A glutamate on a loop of the target, a bacterial DUF721 domain-containing protein, lay between two isoleucines, placing a negative charge beside a hydrophobic surface. A 118-residue nanobody was modelled against this site and mutated in successive trials, each starting from the best design so far. The structures and outcomes described here are computed predictions, and none was measured in the laboratory.

Target sequence: MKTLSNLLARYAHIQAPNATLKKAFIKAVEDVIEITLTTQDLDISKKTVRIKAPSVVKNEIRINQQEILKNVSEELKDSNILTAVF

Starting nanobody sequence: QVQLVESGGGLVQPGGSLRLSCAASGFTFDVYMMNWYRQVPGQGLEWVTSISYSGNAFYADSVKGRFTVSRDNPKSTVSLQMNSLKPEDTGVYYCMALSRYNIHNEHWGQGTQVTVSS

Structure prediction before any mutation:
Amino acid sequence: MKTLSNLLARYAHIQAPNATLKKAFIKAVEDVIEITLTTQDLDISKKTVRIKAPSVVKNEIRINQQEILKNVSEELKDSNILTAVF
Amino acid sequence: QVQLVESGGGLVQPGGSLRLSCAASGFTFDVYMMNWYRQVPGQGLEWVTSISYSGNAFYADSVKGRFTVSRDNPKSTVSLQMNSLKPEDTGVYYCMALSRYNIHNEHWGQGTQVTVSS
């Protein structure tokens, strides 16, 4: 019983961080600048999001970065989940 | 079939005003983010302002407080009211459309000249 519970917790950590973070980031961008990104548009590594999008979209995200990151932090209840967006 | 046609450019004295218009056709206007860019002589394209499909506006620092972007979805137009114009606002102003759902397909107009000179 402890072994199954430990396995499920380990499995949840493997699947949760990047997928959950991408979903929260996509929602935050849609809410703030009304552009719908896909998961293929994003790369996340070491609390950094890299965006594969036209320059106008990246510029809009950069201008609104504080609000976008605030919404991500509120959604995930973690104030230090992302530290940089490129 | 997609067309963006800018109009309203011209020669104006410093401190003056102009209103640019961009007429759109050939796509479903009300799901597009609309953008204004300008080409300043000797420099690259500069983003000026954007307006989301629902009307939320964003501005470059150099134009905040002087420029106002608006859209009329029933008429498929976006407008740029430019007040307190300066010589550094001189350039060719381009309208650009980007679908909120297909961000990799930009549509550009032909541009309209704005000249601010005494």

Numbering is sequential along each chain rather than by an antibody scheme. That glutamate, target E34, initially formed hydrogen bonds with the binder's S52, S54 and N56 in CDR2, the second binding loop. In CDR3, the binder's R100 paired with target E30 and its I103 lay against target I35, A53, P54 and V57. Binder framework residues Y37 and W47 rested on the target's helical V56 and I63, respectively.

In trial 1, the M33N, N56R and I103P variant was predicted to bind worse. Binder M33, in CDR1, had covered target I35 and V56, binder N56 had hydrogen-bonded to target E34, and binder I103 had occupied the hydrophobic patch. The variant could not be placed reliably. Proline restricts the backbone and may have distorted CDR3, but the three mutations could not be judged separately.

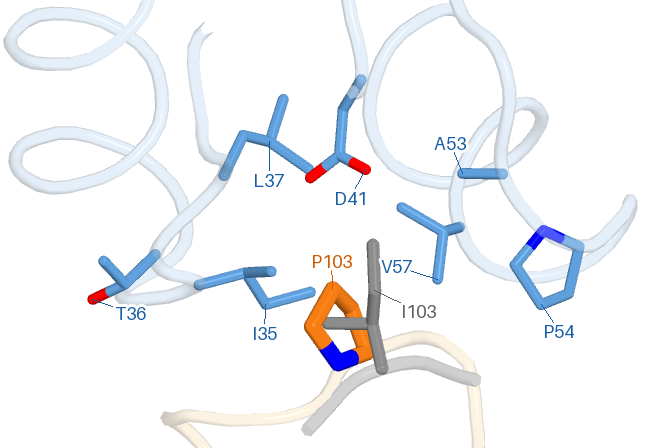
I103P near target I35, A53, P54 and V57, with the old side chain gray, the new one orange and target residues blue. Throughout, dashed lines are the polar contacts of just the one model drawn; the description keeps to bonds found in a majority of the models.

Carrying F58L and L98S in trial 2, the binder was predicted to be weaker than the best design so far. Its F58, in CDR2, had lain against target I33, E60 and N64, while its L98, in CDR3, grazed target V56 and V57. No dependable pose emerged. Both substitutions removed nonpolar surface, a plausible cost beside these largely hydrophobic partners.

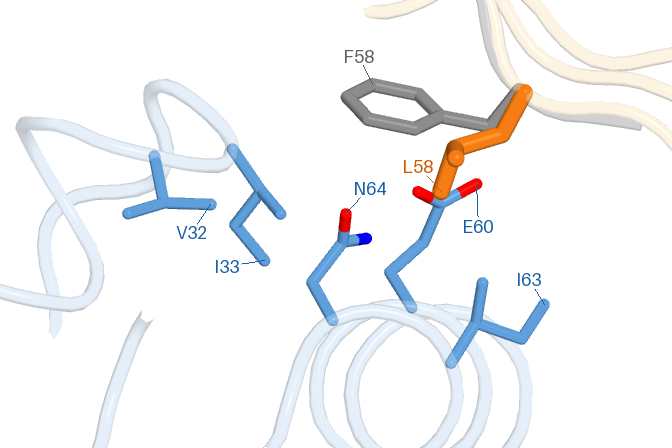
F58L, laid onto the earlier design's pose, near target I33, E60 and N64.

Trial 3 introduced S52A and Y101V, which left predicted binding about the same. Alanine still touched target E34 but lacked serine's hydrogen bond, and valine in CDR3 only brushed target T36, where tyrosine had rested. Binder M33 also lost target V56, and binder Y53 lost target E34. Apparently neither the serine hydroxyl nor the tyrosine ring was essential.

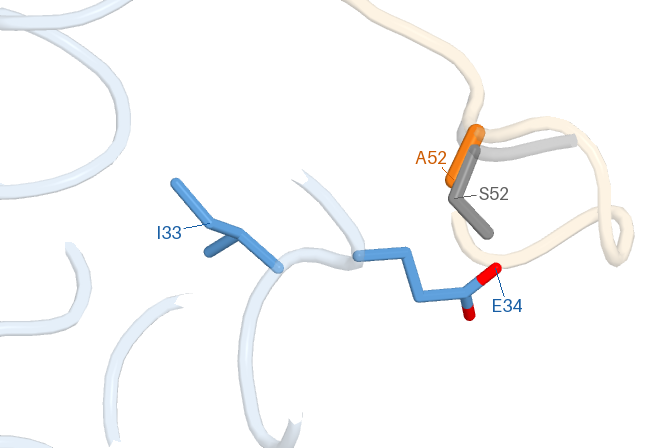
S52A beside target I33 and E34.

The S52E, Y53F and F58M variant of trial 4 was expected to be far less able to bind the target. Binder S52 and Y53 had both contacted target E34, with binder F58 nearby on target I33, E60 and N64. The new arrangement was uncertain, but a glutamate at binder position 52 could have been repelled by target E34 and E60.

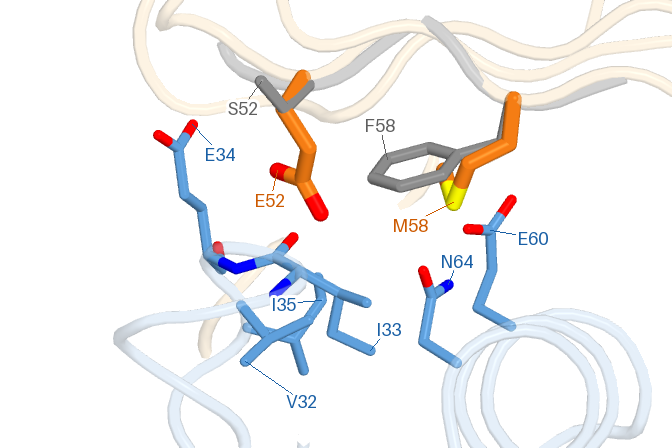
F58M and S52E, laid onto the earlier design's pose, near target I33, E34 and E60.

In trial 5, S50W and Y53E hindered predicted binding. In CDR2, the binder's small S50 had hydrogen-bonded to target E60, and its Y53 had leaned on target E34. With no reliable pose, two explanations remained open: tryptophan may have crowded the interface, or the new glutamate may have repelled target E34.

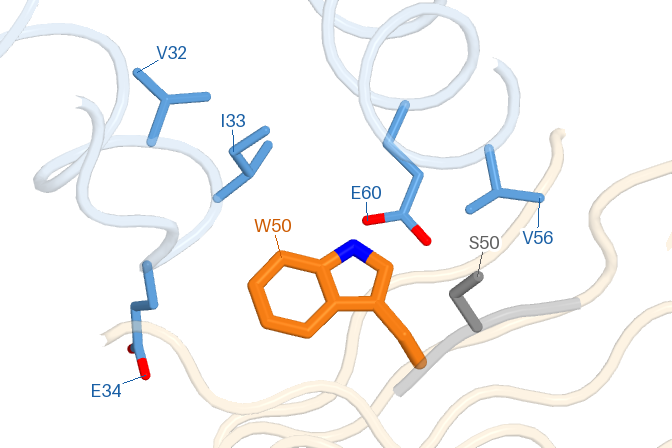
S50W near target I33, V56 and E60.

The trial 6 variant, S52R with F58Y, was modelled as an about equally effective binder. Arginine gave up serine's hydrogen bond to target E34 but bonded to the backbone of target V32 and I33 and formed a salt bridge with target E60. Tyrosine, however, only skimmed target E60 and N64, and binder N56 lost its bond to target E34. Gains and losses seemed to cancel.

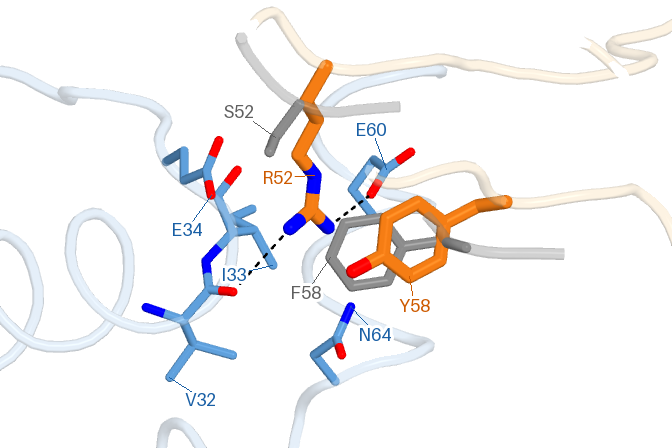
S52R and F58Y near target V32, I33, E34, E60 and N64.

With S52K alone, in trial 7, the interface was predicted to bind much as before. Lysine exchanged serine's contacts with target E34 for a salt bridge to target E60, while binder F58 slipped away from target I33 and N64. The charge suited this acidic region, but the lost packing may have offset it.

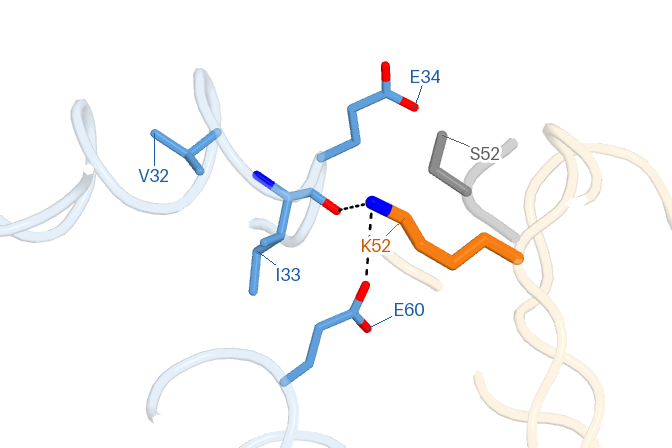
S52K near target I33, E34 and E60.

Carrying S99N in trial 8, the binder was predicted to be stronger, and it became the best design so far. Neither serine nor asparagine at this CDR3 position contacted the target steadily. The neighboring binder R100, however, gained a hydrogen bond to the backbone of target E34, suggesting an indirect effect on the shape of the loop.

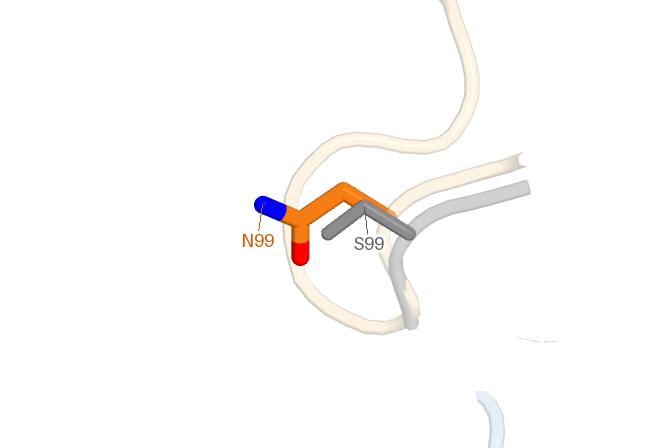
S99N, with no target residue close enough to be drawn.

Trial 9 introduced S50I and R100K, which greatly worsened predicted binding. Binder S50 had bonded to target E60, while binder R100 had paired with target E30, lain against I35 and bonded to the backbone at E34 and T36. No trustworthy pose was found. Isoleucine has no hydroxyl, and lysine keeps arginine's charge without its broad hydrogen-bonding group, so either mutation could have mattered.

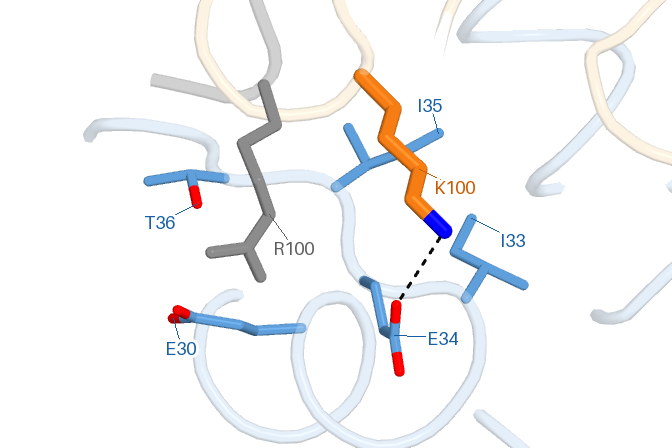
R100K near target E30, E34, I35 and T36.

The S52T and Y101E variant of trial 10 was expected to be far less able to bind. Threonine preserved serine's contacts with target E34, whereas glutamate scarcely reached the tyrosine's former partner, target T36. Packing shifted elsewhere, with gains for binder L98 and H104 and losses for binder F58, R100 and I103. The contacts did not explain so large a decline, although added negative charge near an acidic site was a possible cause.

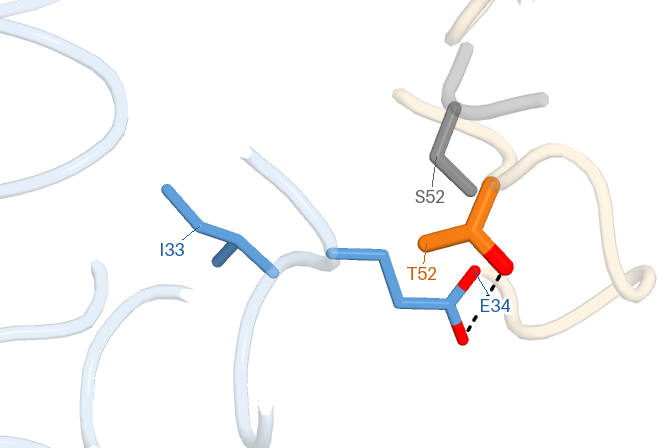
S52T beside target I33 and E34.

In trial 11, N35F and R100N severely hindered predicted binding. Phenylalanine in CDR1 only grazed target V56 and E60, adding little to asparagine's faint contact with V56. Asparagine at binder position 100 retained the bonds to the target backbone but lost the salt bridge to target E30 and the packing on target I35. Together with trial 9, this suggested a need for arginine, though neither trial isolated it.

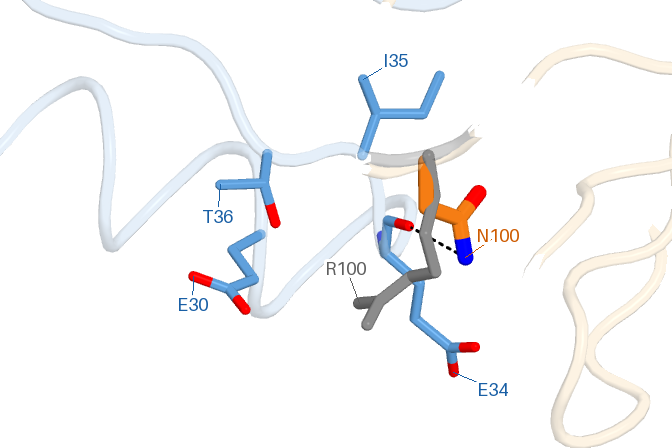
R100N near target E30, E34, I35 and T36.

The F58M variant of trial 12 was modelled as about as effective as the best design so far. Methionine kept the contact with target E60 and traded target I33 and N64 for I63. A long, flexible nonpolar chain could apparently replace the ring, which made this mutation an unlikely sole cause of the decline in trial 4.

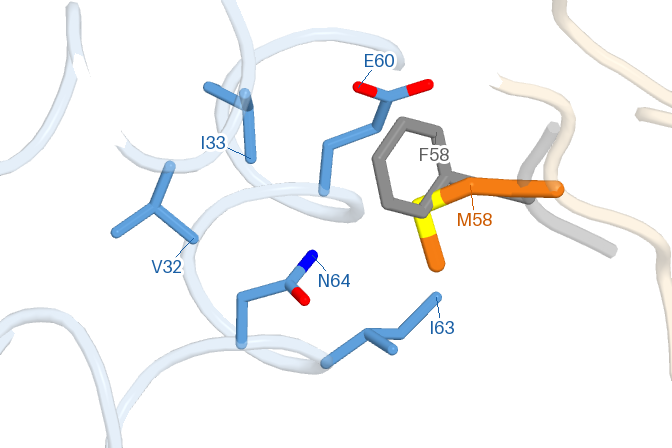
F58M near target I33, E60, I63 and N64.

For the S52R variant of trial 13, the interface was predicted to bind worse. Arginine again replaced serine's hydrogen bond with a bond to the target I33 backbone and a salt bridge to target E60. Despite some gains elsewhere, binder F58, R100 and I103 lost their packing on target E60, I35 and A53, respectively. Unlike in trial 6, the binder carried N99 and F58, so the effect of arginine may have depended on its surroundings.

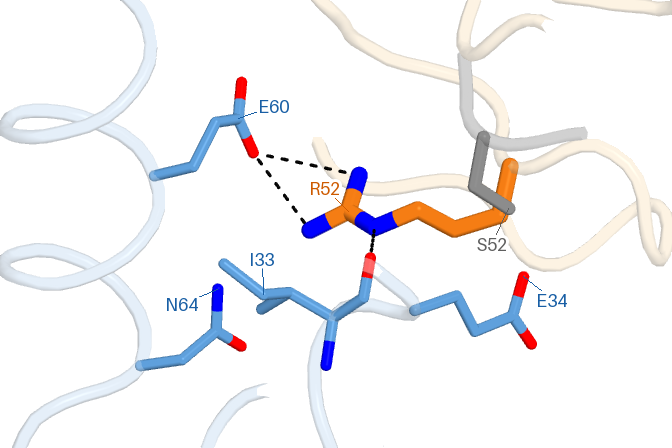
S52R near target I33, E34 and E60.

Carrying H104Y and E106I in trial 14, the binder was predicted to be stronger, and both CDR3 mutations were kept. Histidine had hydrogen-bonded to target D41; tyrosine instead bonded to the backbone of target K52 and lay against target A53 and P54. Isoleucine settled onto target P54, which glutamate had only brushed. Binder Y37 took over from binder S50 in bonding to target E60, and binder L98 reached target I35. Fuller coverage of the nonpolar patch probably contributed, though the credit could not be divided.

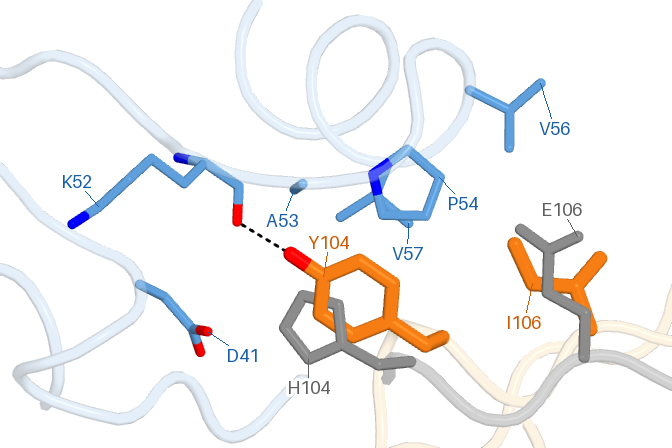
H104Y and E106I near target D41, K52, A53 and P54.

Trial 15 introduced S52G and L98K, which sharply worsened predicted binding. Binder S52 had bonded to target E34, and binder L98 now sat on target I35 and V57. The variant had no reliable pose. Since alanine had been tolerated at binder position 52, burying lysine's charge against hydrophobic residues was the likelier problem, although glycine may also have loosened CDR2.

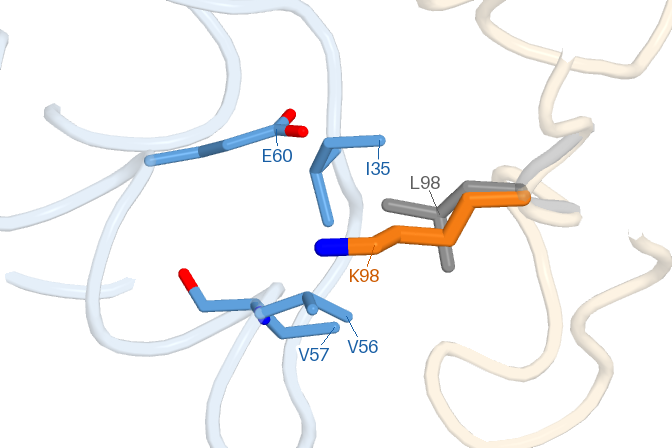
L98K, laid onto the earlier design's pose, near target I35, V56 and V57.

The I103Q variant of trial 16 was expected to be far less able to bind. Isoleucine had nestled among target L37, A53, P54 and V57. Glutamine kept most of these contacts and added a hydrogen bond to target D41, but lost target L37, while binder Y37 lost target V56. This single mutation suggested that a new hydrogen bond could not repay the cost of placing a polar amide in a hydrophobic patch.

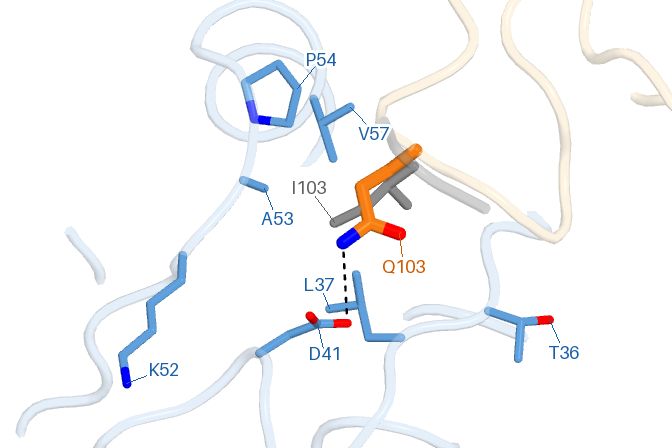
I103Q near target L37, D41, A53, P54 and V57.

In trial 17, M33I and M96K greatly hindered predicted binding. Binder M33 had covered target I33 and I35, and binder M96, at the base of CDR3, had rested on target V56. The variant could not be positioned with confidence. As in trial 15, a lysine had replaced a residue facing nonpolar surface, though the branched isoleucine may also have fitted poorly.

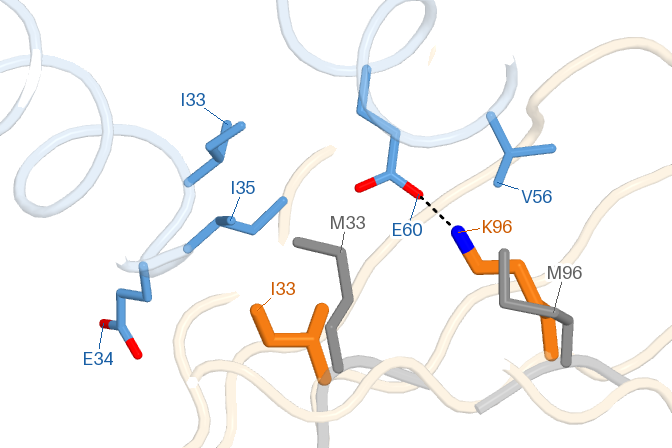
M33I and M96K near target I33, I35 and V56.

The trial 18 variant, D30S with N105D, was modelled as a stronger binder and became the best design so far. Neither binder position, in CDR1 and CDR3 respectively, touched the target steadily before or after. The only contact that changed was the packing of binder R100 on target E34, which was lost, so the contacts left the improvement unexplained.

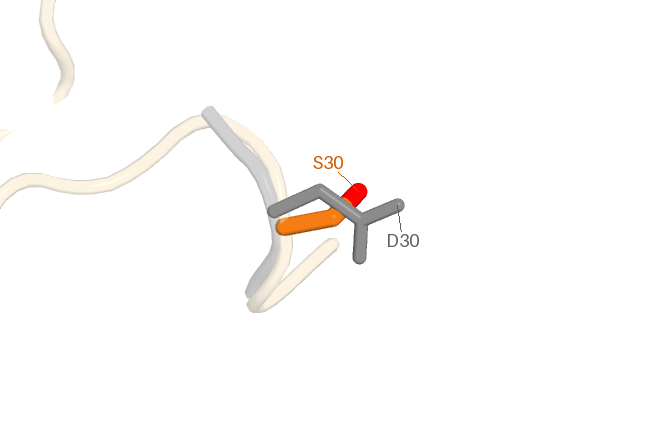
D30S, with no target residue close enough to be drawn.

For the M33N, S52K and Y101R variant of trial 19, the interface was predicted to bind better, and all three mutations were kept. Asparagine traded methionine's packing for a hydrogen bond to the backbone of target E34. Lysine, replacing serine's bond to that glutamate, lay along target I33 and E34, bonded to the I33 backbone and paired with target E60. Arginine, like the tyrosine before it, only grazed target T36. Binder Y37, W47 and R100 each gave up a contact. Added positive charge may have suited the acidic site, but S52K alone had been neutral and M33N had appeared in a weaker variant, so the gain could be assigned only to the combination.

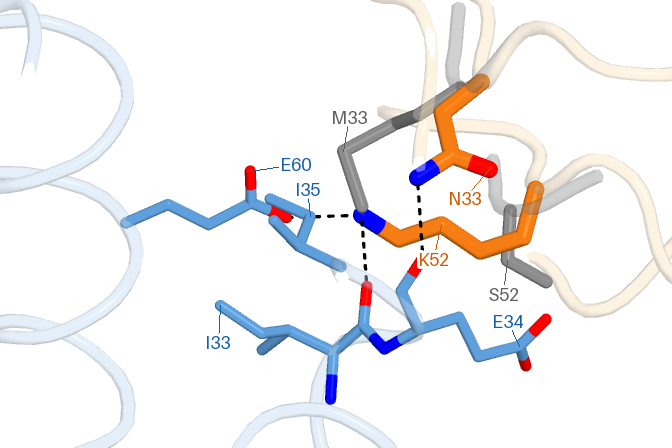
S52K and M33N near target I33, E34, I35 and E60.

This last variant was the best overall, with a confidently modelled interface and far better predicted binding than the starting nanobody. It carried D30S, M33N, S52K, S99N, Y101R, H104Y, N105D and E106I.

Final nanobody sequence: QVQLVESGGGLVQPGGSLRLSCAASGFTFSVYNMNWYRQVPGQGLEWVTSIKYSGNAFYADSVKGRFTVSRDNPKSTVSLQMNSLKPEDTGVYYCMALNRRNIYDIHWGQGTQVTVSS

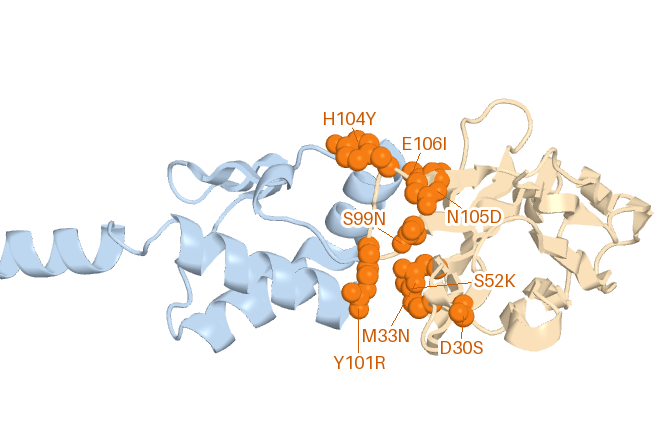
The final complex, with the target pale blue, the binder pale orange and side chains that differ from the start as orange spheres.

Taken together, the predictions favored a binder that met each half of the site with matching chemistry. On the acidic side, they favored arginine at binder position 100, pairing with target E30 and bonding to T36, and hydrogen-bond donors at binder positions 54 and 56 for target E34. Lysine at binder position 52 reached target E60 and was favored in company with N33 and R101. On the hydrophobic side, formed by target I35, L37, A53, P54, V56 and V57, they favored nonpolar side chains at binder positions 96, 98, 103 and 106 and tyrosine at 104, with the framework's Y37 and W108 covering target V56.

The clearest thing to avoid was a polar replacement for binder I103. With less certainty, because the mutations came in groups, the predictions also disfavored lysine at binder positions 96 and 98, glutamate at 52, 53 or 101, larger hydrophobic residues at 50, and replacement of R100. An added salt bridge or hydrogen bond was no guarantee of better predicted binding when nearby packing was lost.